Interviewer: What stands out about this site?

Designer: An arginine on one of the target's helices, beside a patch of nonpolar side chains. The target is an ABM domain-containing protein from Pseudomonadota, and the binder is an antibody Fv. Every structure and every gain, loss or tie here is computed, not measured.

Interviewer: The target sequence is: MTAMNVVHMRVKPGKEDDYVRLHQEMDIRSMPGGRNFWLIRSGERSFVVVGEWDSLEAMANARPAMVANLDKLRPLLEDLGGGRGLTEPWSGEVSLHVKP

The starting heavy chain (HC) and light chain (LC) are: VH: QVQLQESGPGLVKPSETLSLTCTVSGGSISSKDLLWGWIRQPPGKGLEWIGSIKDGEKTDYNPSLKSRVTISVDTSKNQFSLKMNSMTAADTAVYYCARSGDPKKKKKKKVDRNYFDYWGQGTLVTVSS VL: QSALTQPPSVSGAPGQRVAISCTGSSAKVGAGSAVHWYQQLPRTAPKLLIYGIKHRPSGVPDRFSGSQSGTSASLVITGLQPEDEADYFCQSLAGLENVVVFGTGTKVTVL

Co-folded model of the target and the binder:
């Protein structure tokens, strides 16, 4: 069953271009079970990464690679506050997919 | 084959520092990609992860304990250790050392390693005046 | 913050099926991470029972099975036996910070 993860991050002032560049350089295709990945710019310094995976297990198995990539980004990230740290993630299995 | 054994004092006075050592046999503390962790359990309560160390240097700590916890490795003795400052009665618990799953025993697929497949017997630490 | 919720207890007669739920309280806990399970017999250390959602270590009988959907996981024991009376804990990670979180624990009683 298709799974997805969504990760909100806020970038330090002036680091937005570096953040996007690091994403462009990442080898996303080296994550087995990954299908599509998107980087959404949701505000001046606000970004959302969306990943689509073959399954929840595939996503879980890819976590070491995802964290290794995130480690490259951490120096560019601002604390989200309220005890959230540098990232705010959501994930789960797709319960409904409506195709046009 | 891997065995872990905790050692250290069973009684600690309030405000003092707990120092525990985990001795590893049947394996090497220096093995790459293994996590070596400390977990505690207050009597009759659940499990609480304290922290882990990877590759002898990379530590992760429970955020609620991070300010008073240090985990370190002594490769010459094949040991890793826990120091916890400013002990209180709330810190009375059984303390376990543990090791993560061995990635070399997995098929070709990688798996999340943040689980513990070898545990010490545990040592009770009581904080009392 | 303990964010993996389990029922405090479940019970069954020998030969029956019991299920233990493990539910994340937020998207940060159990989300995108495999859930693992431990068995703890009285006065002993926890023992790994299921890892990576559904995989059994060598020596764990196939009457133990795991599954996961979203931030909710389940451990099922079929053919319940007296030696299965123990505490069971789920475990996962919080967010992308490599912070280990255990479930609140479930006591299984064999009637």
């Amino acid at each position: 069953m298709t799974a997805m993860n969504v990760v909100h991050m806020r970038v330090k002032p002036g680091k937005e271009d570096d953040y996007v560049r690091l994403h462009q350089e990442m080898d996303i295709r080296s994550m087995p079970g990954g299908r599509n990945f998107w980087l959404i710019r949701s505000g001046e310094r606000s970004f959302v990464v969306v990943g689509e995976w073959d399954s929840l297990e595939a996503m879980a198995n890819a976590r070491p690679a995802m964290v290794a990539n995130l480690d490259k980004l951490r120096p560019l990230l601002e604390d989200l506050g309220g005890g959230r740290g540098l990232t705010e993630p959501w994930s789960g299995e797709v319960s409904l997919h409506v195709k046009p | 084959q891997v065995q872990l054994q905790e050692s250290g004092p069973g009684l600690v006075k309030p405000s003092e520092t707990l120092s525990l050592t985990c001795t590893v046999s049947g394996g090497s503390i220096s093995s790459k990609d293994l996590l070596w962790g400390w977990i505690r359990q207050p009597p009759g309560k659940g499990l609480e992860w304290i922290g882990s160390i990877k590759d002898g240097e990379k530590t992760d700590y429970n955020p609620s304990l991070k300010s008073r916890v240090t985990i370190s490795v002594d490769t010459s003795k094949n040991q890793f250790s826990l120091k916890m400052n400013s002990m209180t009665a709330a810190d009375t618990a059984v303390y376990y050392c543990a090791r993560s799953g061995d990635p070399k025993k997995k098929k070709k697929k990688k798996v999340d390693r943040n689980y513990f497949d070898y545990w010490g017997q545990g040592t009770l630490v009581t904080v009392s005046s | 913050q303990s964010a993996l919720t389990q029922p405090p207890s479940v019970s069954g007669a020998p030969g029956q099926r019991v299920a233990i739920s493990c539910t994340g309280s937020s998207a940060k806990v159990g989300a995108g991470s495999a859930v693992h399970w431990y068995q703890q017999l009285p006065r002993t250390a926890p023992k790994l029972l299921i890892y990576g959602i559904k995989h059994r270590p060598s020596g764990v009988p196939d009457r133990f099975s795991g599954s996961q959907s979203g931030t909710s996981a389940s451990l099922v024991i079929t053919g319940l036996q007296p030696e299965d009376e123990a505490d069971y804990f789920c475990q996962s990670l919080a967010g992308l910070e490599n912070v280990v979180v255990f479930g609140t624990g479930t006591k299984v009683t064999v009637l």

How are they numbered?

Designer: Sequentially along each chain. Binder residues carry HC or LC, and the others, like that arginine, R63, are the target's.

Interviewer: Take LC G32D, G95I and E97L. The backbones of LC G32 in CDR1 and LC G95 in CDR3 hydrogen-bond to S91 and R63 respectively, while LC E97 grazes R63 and R74. What do these mutations do to the strength of the complex?

Designer: They are predicted to weaken it greatly, leaving no reliable pose. Larger side chains may crowd those backbone contacts, but the effects can't be separated.

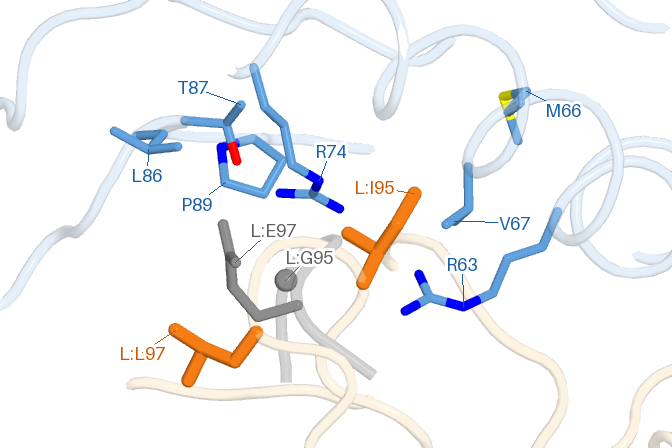
LC E97L and G95I overlaid on the earlier pose near R63 and R74, with old side chains gray, new ones orange and target residues blue. Here and below, any dashes link polar atoms that lie close in one sampled model; some don't hold up in repeat predictions, and the text doesn't count them.

Interviewer: LC A34 brushes A60, and LC L93 rests against R63. Is the LC A34Y, L93G variant worth synthesizing for tighter binding?

Designer: No, it is expected to bind far worse, and the model can't place it with confidence. Tyrosine may be too bulky, or glycine may leave R63 unsupported.

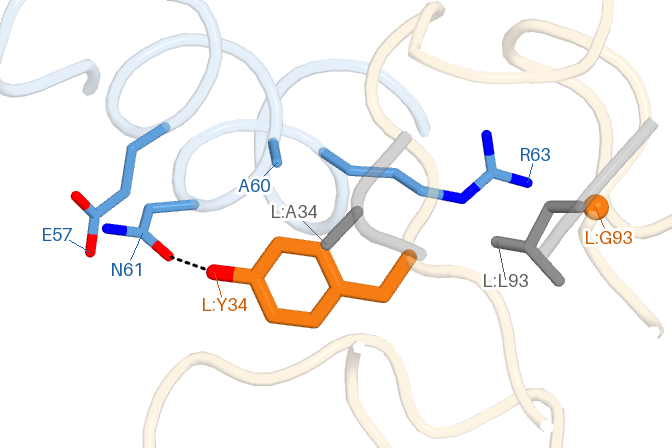
LC A34Y and L93G with E57, A60, N61 and R63.

Interviewer: LC L96 in CDR3 packs against V7 and L70, and its backbone bonds to R74. Is LC L96F going to bind worse?

Designer: No, better, by prediction, so it becomes the current lead. Phenylalanine keeps those contacts and adds M66 and P89, while HC V111 now meets N61. The ring probably fills this nonpolar patch between helix and strands more completely.

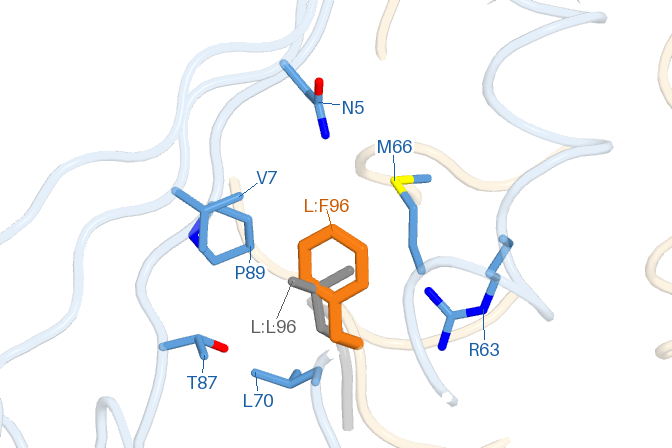
LC L96F among V7, M66, L70 and P89.

Interviewer: In HC CDR3, K110 skims N61 and P64, and V111 lies against N61. Is HC K110Y with V111K a poorer binder than the current lead?

Designer: No, it is modelled as a better one, and both mutations stay. The tyrosine packs on A60, and the lysine's backbone bonds to N61. LC F96 trades L70 for V67, and LC E97 loses a salt bridge to R74. A closer fit along the helix may outweigh that loss, though neither mutation alone can claim it.

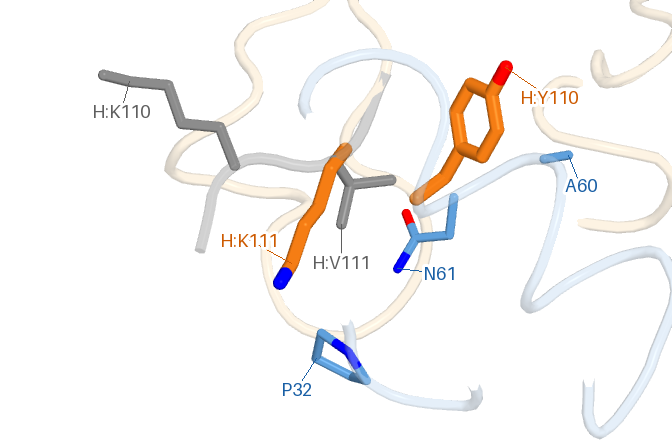
HC V111K and K110Y with P32, A60 and N61.

Interviewer: LC N98 hydrogen-bonds to R63 in this lead. How does LC N98H affect the complex?

Designer: It weakens predicted binding. Histidine makes no lasting contact, and the salt bridge from HC D112 to R63 also goes. LC E97 regains R74, and LC F96 swaps V67 for L70, apparently without compensating. The asparagine may help hold R63 in position.

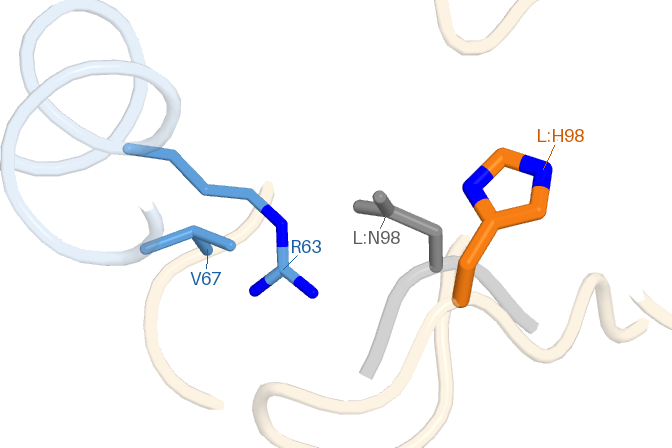
LC N98H beside R63 and V67.

Interviewer: Would LC G32V, at the glycine whose backbone bonds to S91, be worth making?

Designer: Probably not, as computed binding looks unchanged and the lead stands. Valine keeps the bond and touches N5, and LC F96 regains L70. There seems to be room for a side chain here, though this one brings no clear benefit.

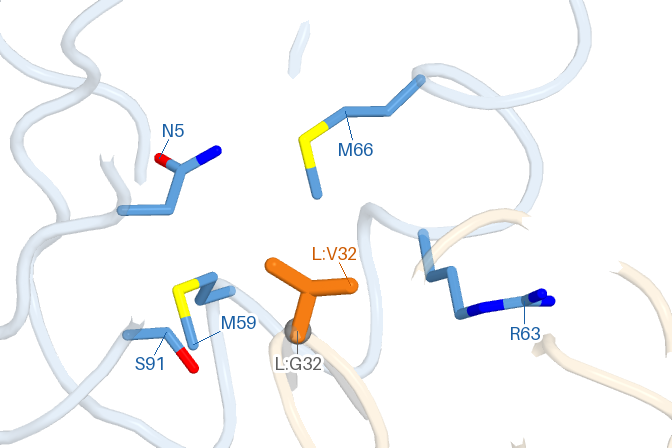
LC G32V with N5, M59, R63, M66 and S91.

Interviewer: HC Y110 contacts A60, LC K54 in CDR2 pairs with E57, and LC F96 occupies the nonpolar patch. Will HC Y110L with LC K54R and F96L bind worse?

Designer: Yes, far worse in the prediction. HC L110 packs and bonds with N61 instead, and LC R54 keeps the salt bridge. LC L96 loses M66 and V67 while touching L70, and HC D112 leaves P64. Losing the LC ring is a plausible cause, given its earlier benefit, but the other mutations may contribute.

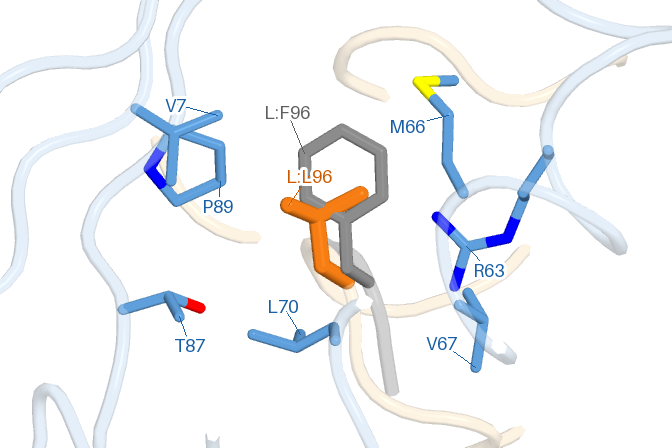
LC F96L with V7, M66, V67, L70 and P89.

Interviewer: HC K109 only just reaches E57 and N61. Is HC K109G a poorer binder?

Designer: No, it is predicted to be equivalent, and we keep the lysine. Glycine still brushes N61, and LC F96 picks up R63 and L70. That lysine probably contributes little.

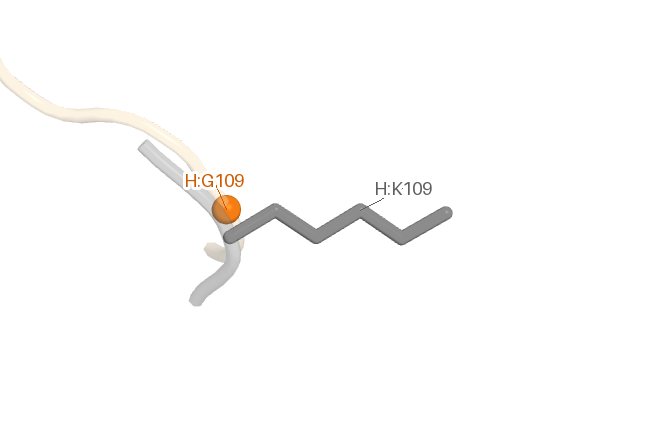
HC K109G, with no target residue near enough to draw.

Interviewer: HC D112 pairs with R63 and touches P64, LC G95 bonds to R63 through its backbone, and LC F96 covers the patch. What happens with HC D112L plus LC G95D and F96N?

Designer: Predicted binding falls sharply, and no dependable pose emerges. The variant removes a charge partner, replaces a closely held glycine and puts a polar group against nonpolar residues. Any of these could be responsible.

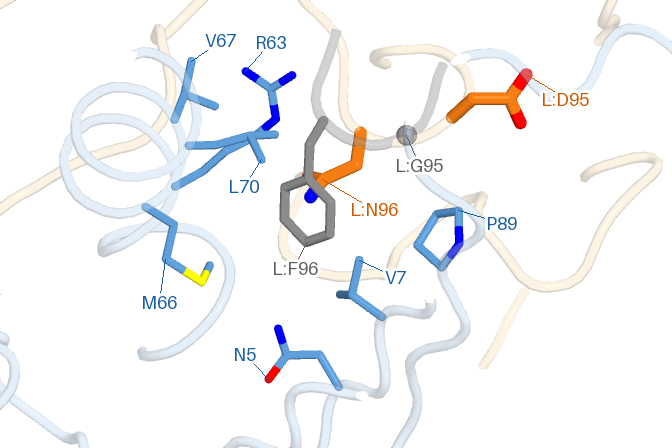
LC F96N and G95D overlaid on the earlier pose near V7, R63, M66 and P89.

Interviewer: HC D117 has no stable target contact, and the backbone of LC E97 bonds to R63. Is HC D117E with LC E97D worth synthesizing?

Designer: Yes, likely so. It is expected to bind better and becomes the current lead. HC E117 still has no stable contact, and LC D97 keeps the same bond, so the contacts don't explain the gain.

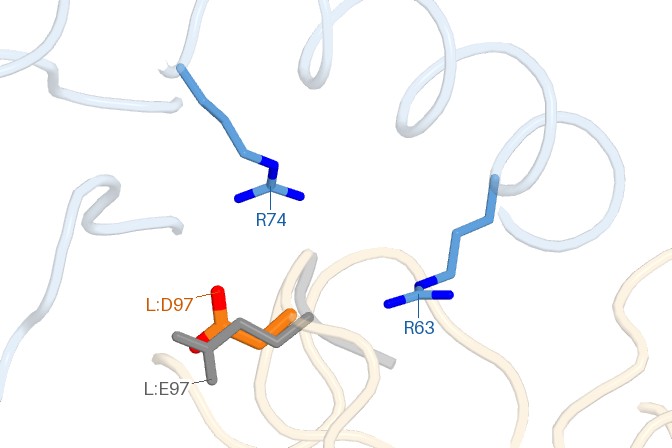
LC E97D near R63 and R74.

Interviewer: Does HC D112N alone, at the aspartate touching R63 and P64, bind worse?

Designer: Yes, the model has it much worse. Asparagine merely grazes A60, N61 and R63, with no salt bridge. It is about the same size as aspartate but neutral, which suggests the negative charge matters.

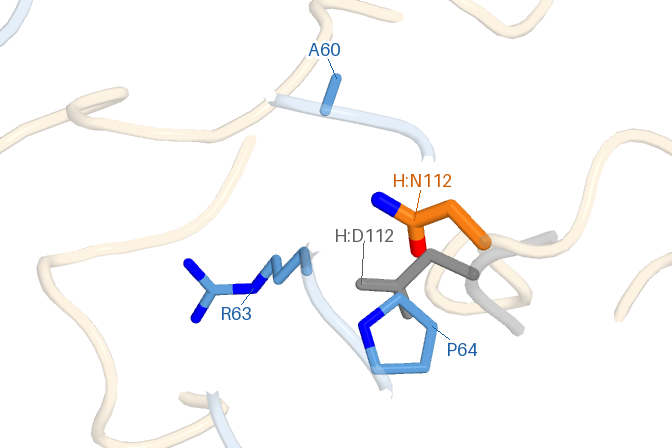
HC D112N with A60, R63 and P64.

Interviewer: The backbone of HC K111 bonds to N61, while LC D97 and N98 both bond to R63. Is HC K111R with LC D97T and N98K poorer than the current lead?

Designer: Yes, far poorer by prediction, with no trustworthy pose. Removing an acid and adding a lysine beside R63 could cause repulsion, though no mutation is isolated.

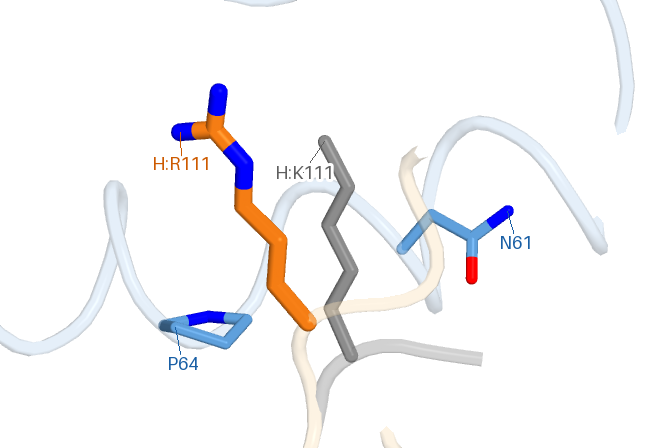
HC K111R with N61 and P64.

Interviewer: LC K28 in CDR1 bonds to the backbone of R84, in a target loop, and packs on P89. What does LC K28Y do alongside HC D112T, at the partner of R63?

Designer: Computed binding weakens drastically, and the pose is uncertain. Threonine can't form the salt bridge, which may be explanation enough, so we learn little about the tyrosine.

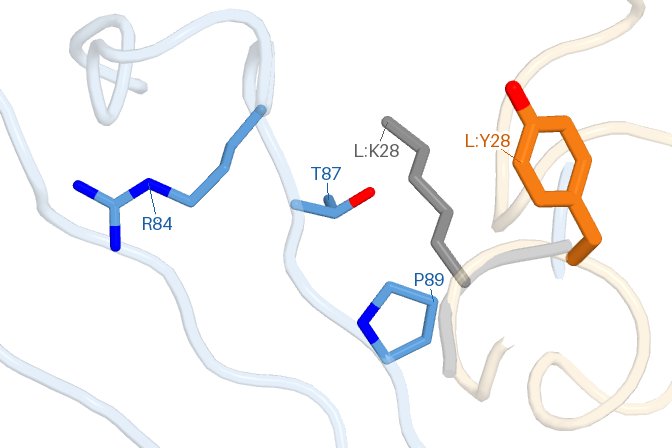
LC K28Y overlaid on the earlier pose by R84, T87 and P89.

Interviewer: Is HC D112N with LC G32A worth making? Those positions contact R63 and P64, and S91, respectively.

Designer: No, it is predicted to bind worse. The salt bridge goes, as do the LC N98 bond to R63 and the LC F96 contact with M66. However, LC A32 keeps S91 and packs on M59, the LC A31 backbone bonds to R63, and LC F96 reaches L70. The drop is smaller than with HC D112N alone, so alanine may offset some of it.

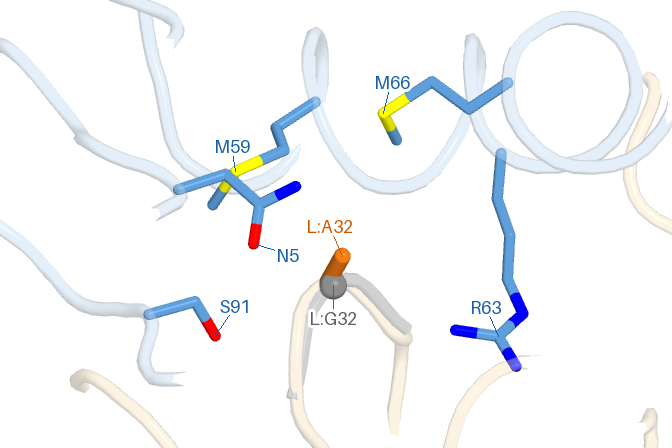
LC G32A with N5, M59, R63, M66 and S91.

Interviewer: HC D33 in CDR1 and LC A94 in CDR3 make no lasting target contact, and LC G32 bonds to S91. Will HC D33G with LC G32A and A94L bind worse?

Designer: No, better in the model, and all three are kept. LC A32 again adds M59 while holding S91, and LC F96 gains L70. HC G33 and LC L94 still make no steady contact. The alanine's packing is a plausible contributor, but the others could act indirectly.

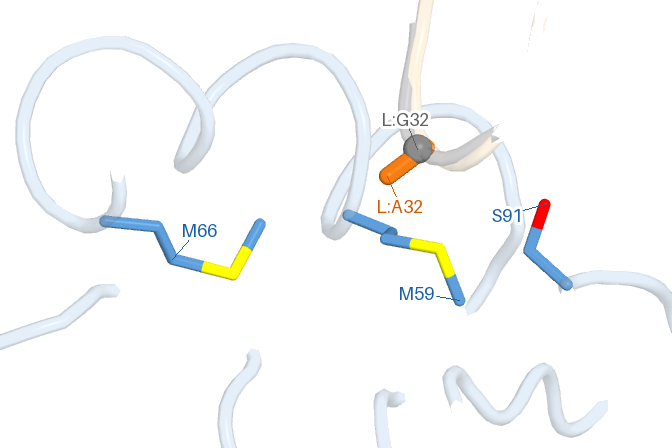
LC G32A with M59, M66 and S91.

Interviewer: Which design is best overall?

Designer: That one, with a confident modelled interface and far better predicted binding than the start. It carries HC D33G, K110Y, V111K and D117E, and LC G32A, A94L, L96F and E97D: VH: QVQLQESGPGLVKPSETLSLTCTVSGGSISSKGLLWGWIRQPPGKGLEWIGSIKDGEKTDYNPSLKSRVTISVDTSKNQFSLKMNSMTAADTAVYYCARSGDPKKKKKKYKDRNYFEYWGQGTLVTVSS VL: QSALTQPPSVSGAPGQRVAISCTGSSAKVGAASAVHWYQQLPRTAPKLLIYGIKHRPSGVPDRFSGSQSGTSASLVITGLQPEDEADYFCQSLLGFDNVVVFGTGTKVTVL

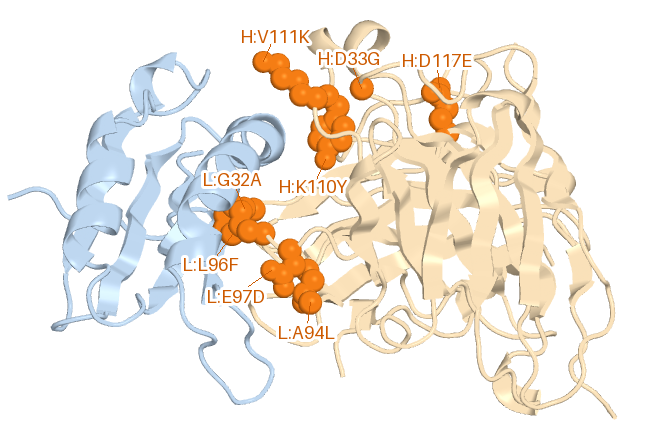
The whole final complex, with the target pale blue, the binder pale orange and side chains that differ from the start as orange spheres.

Interviewer: So what does this target want from a binder?

Designer: The predictions favor surrounding R63 with aspartate at HC 112, asparagine at LC 98, leucine at LC 93 and backbone bonds from LC G95 and D97. They favor phenylalanine at LC 96 against V7, M66, V67, L70 and P89. LC 32 seems to suit a small side chain that reaches M59 while preserving the bond to S91, and HC Y110 and K111 are favored as a pair along A60 and N61.

At the edges, LC K54 pairs with E57, HC K58 pairs with D71, and LC K28 bonds to the loop at R84 and T87, though their individual value is untested. The predictions argue most clearly against neutralizing HC D112 or putting histidine at LC 98. Shrinking LC F96 or enlarging LC G95 also looks risky, although those mutations appear only in combination with others.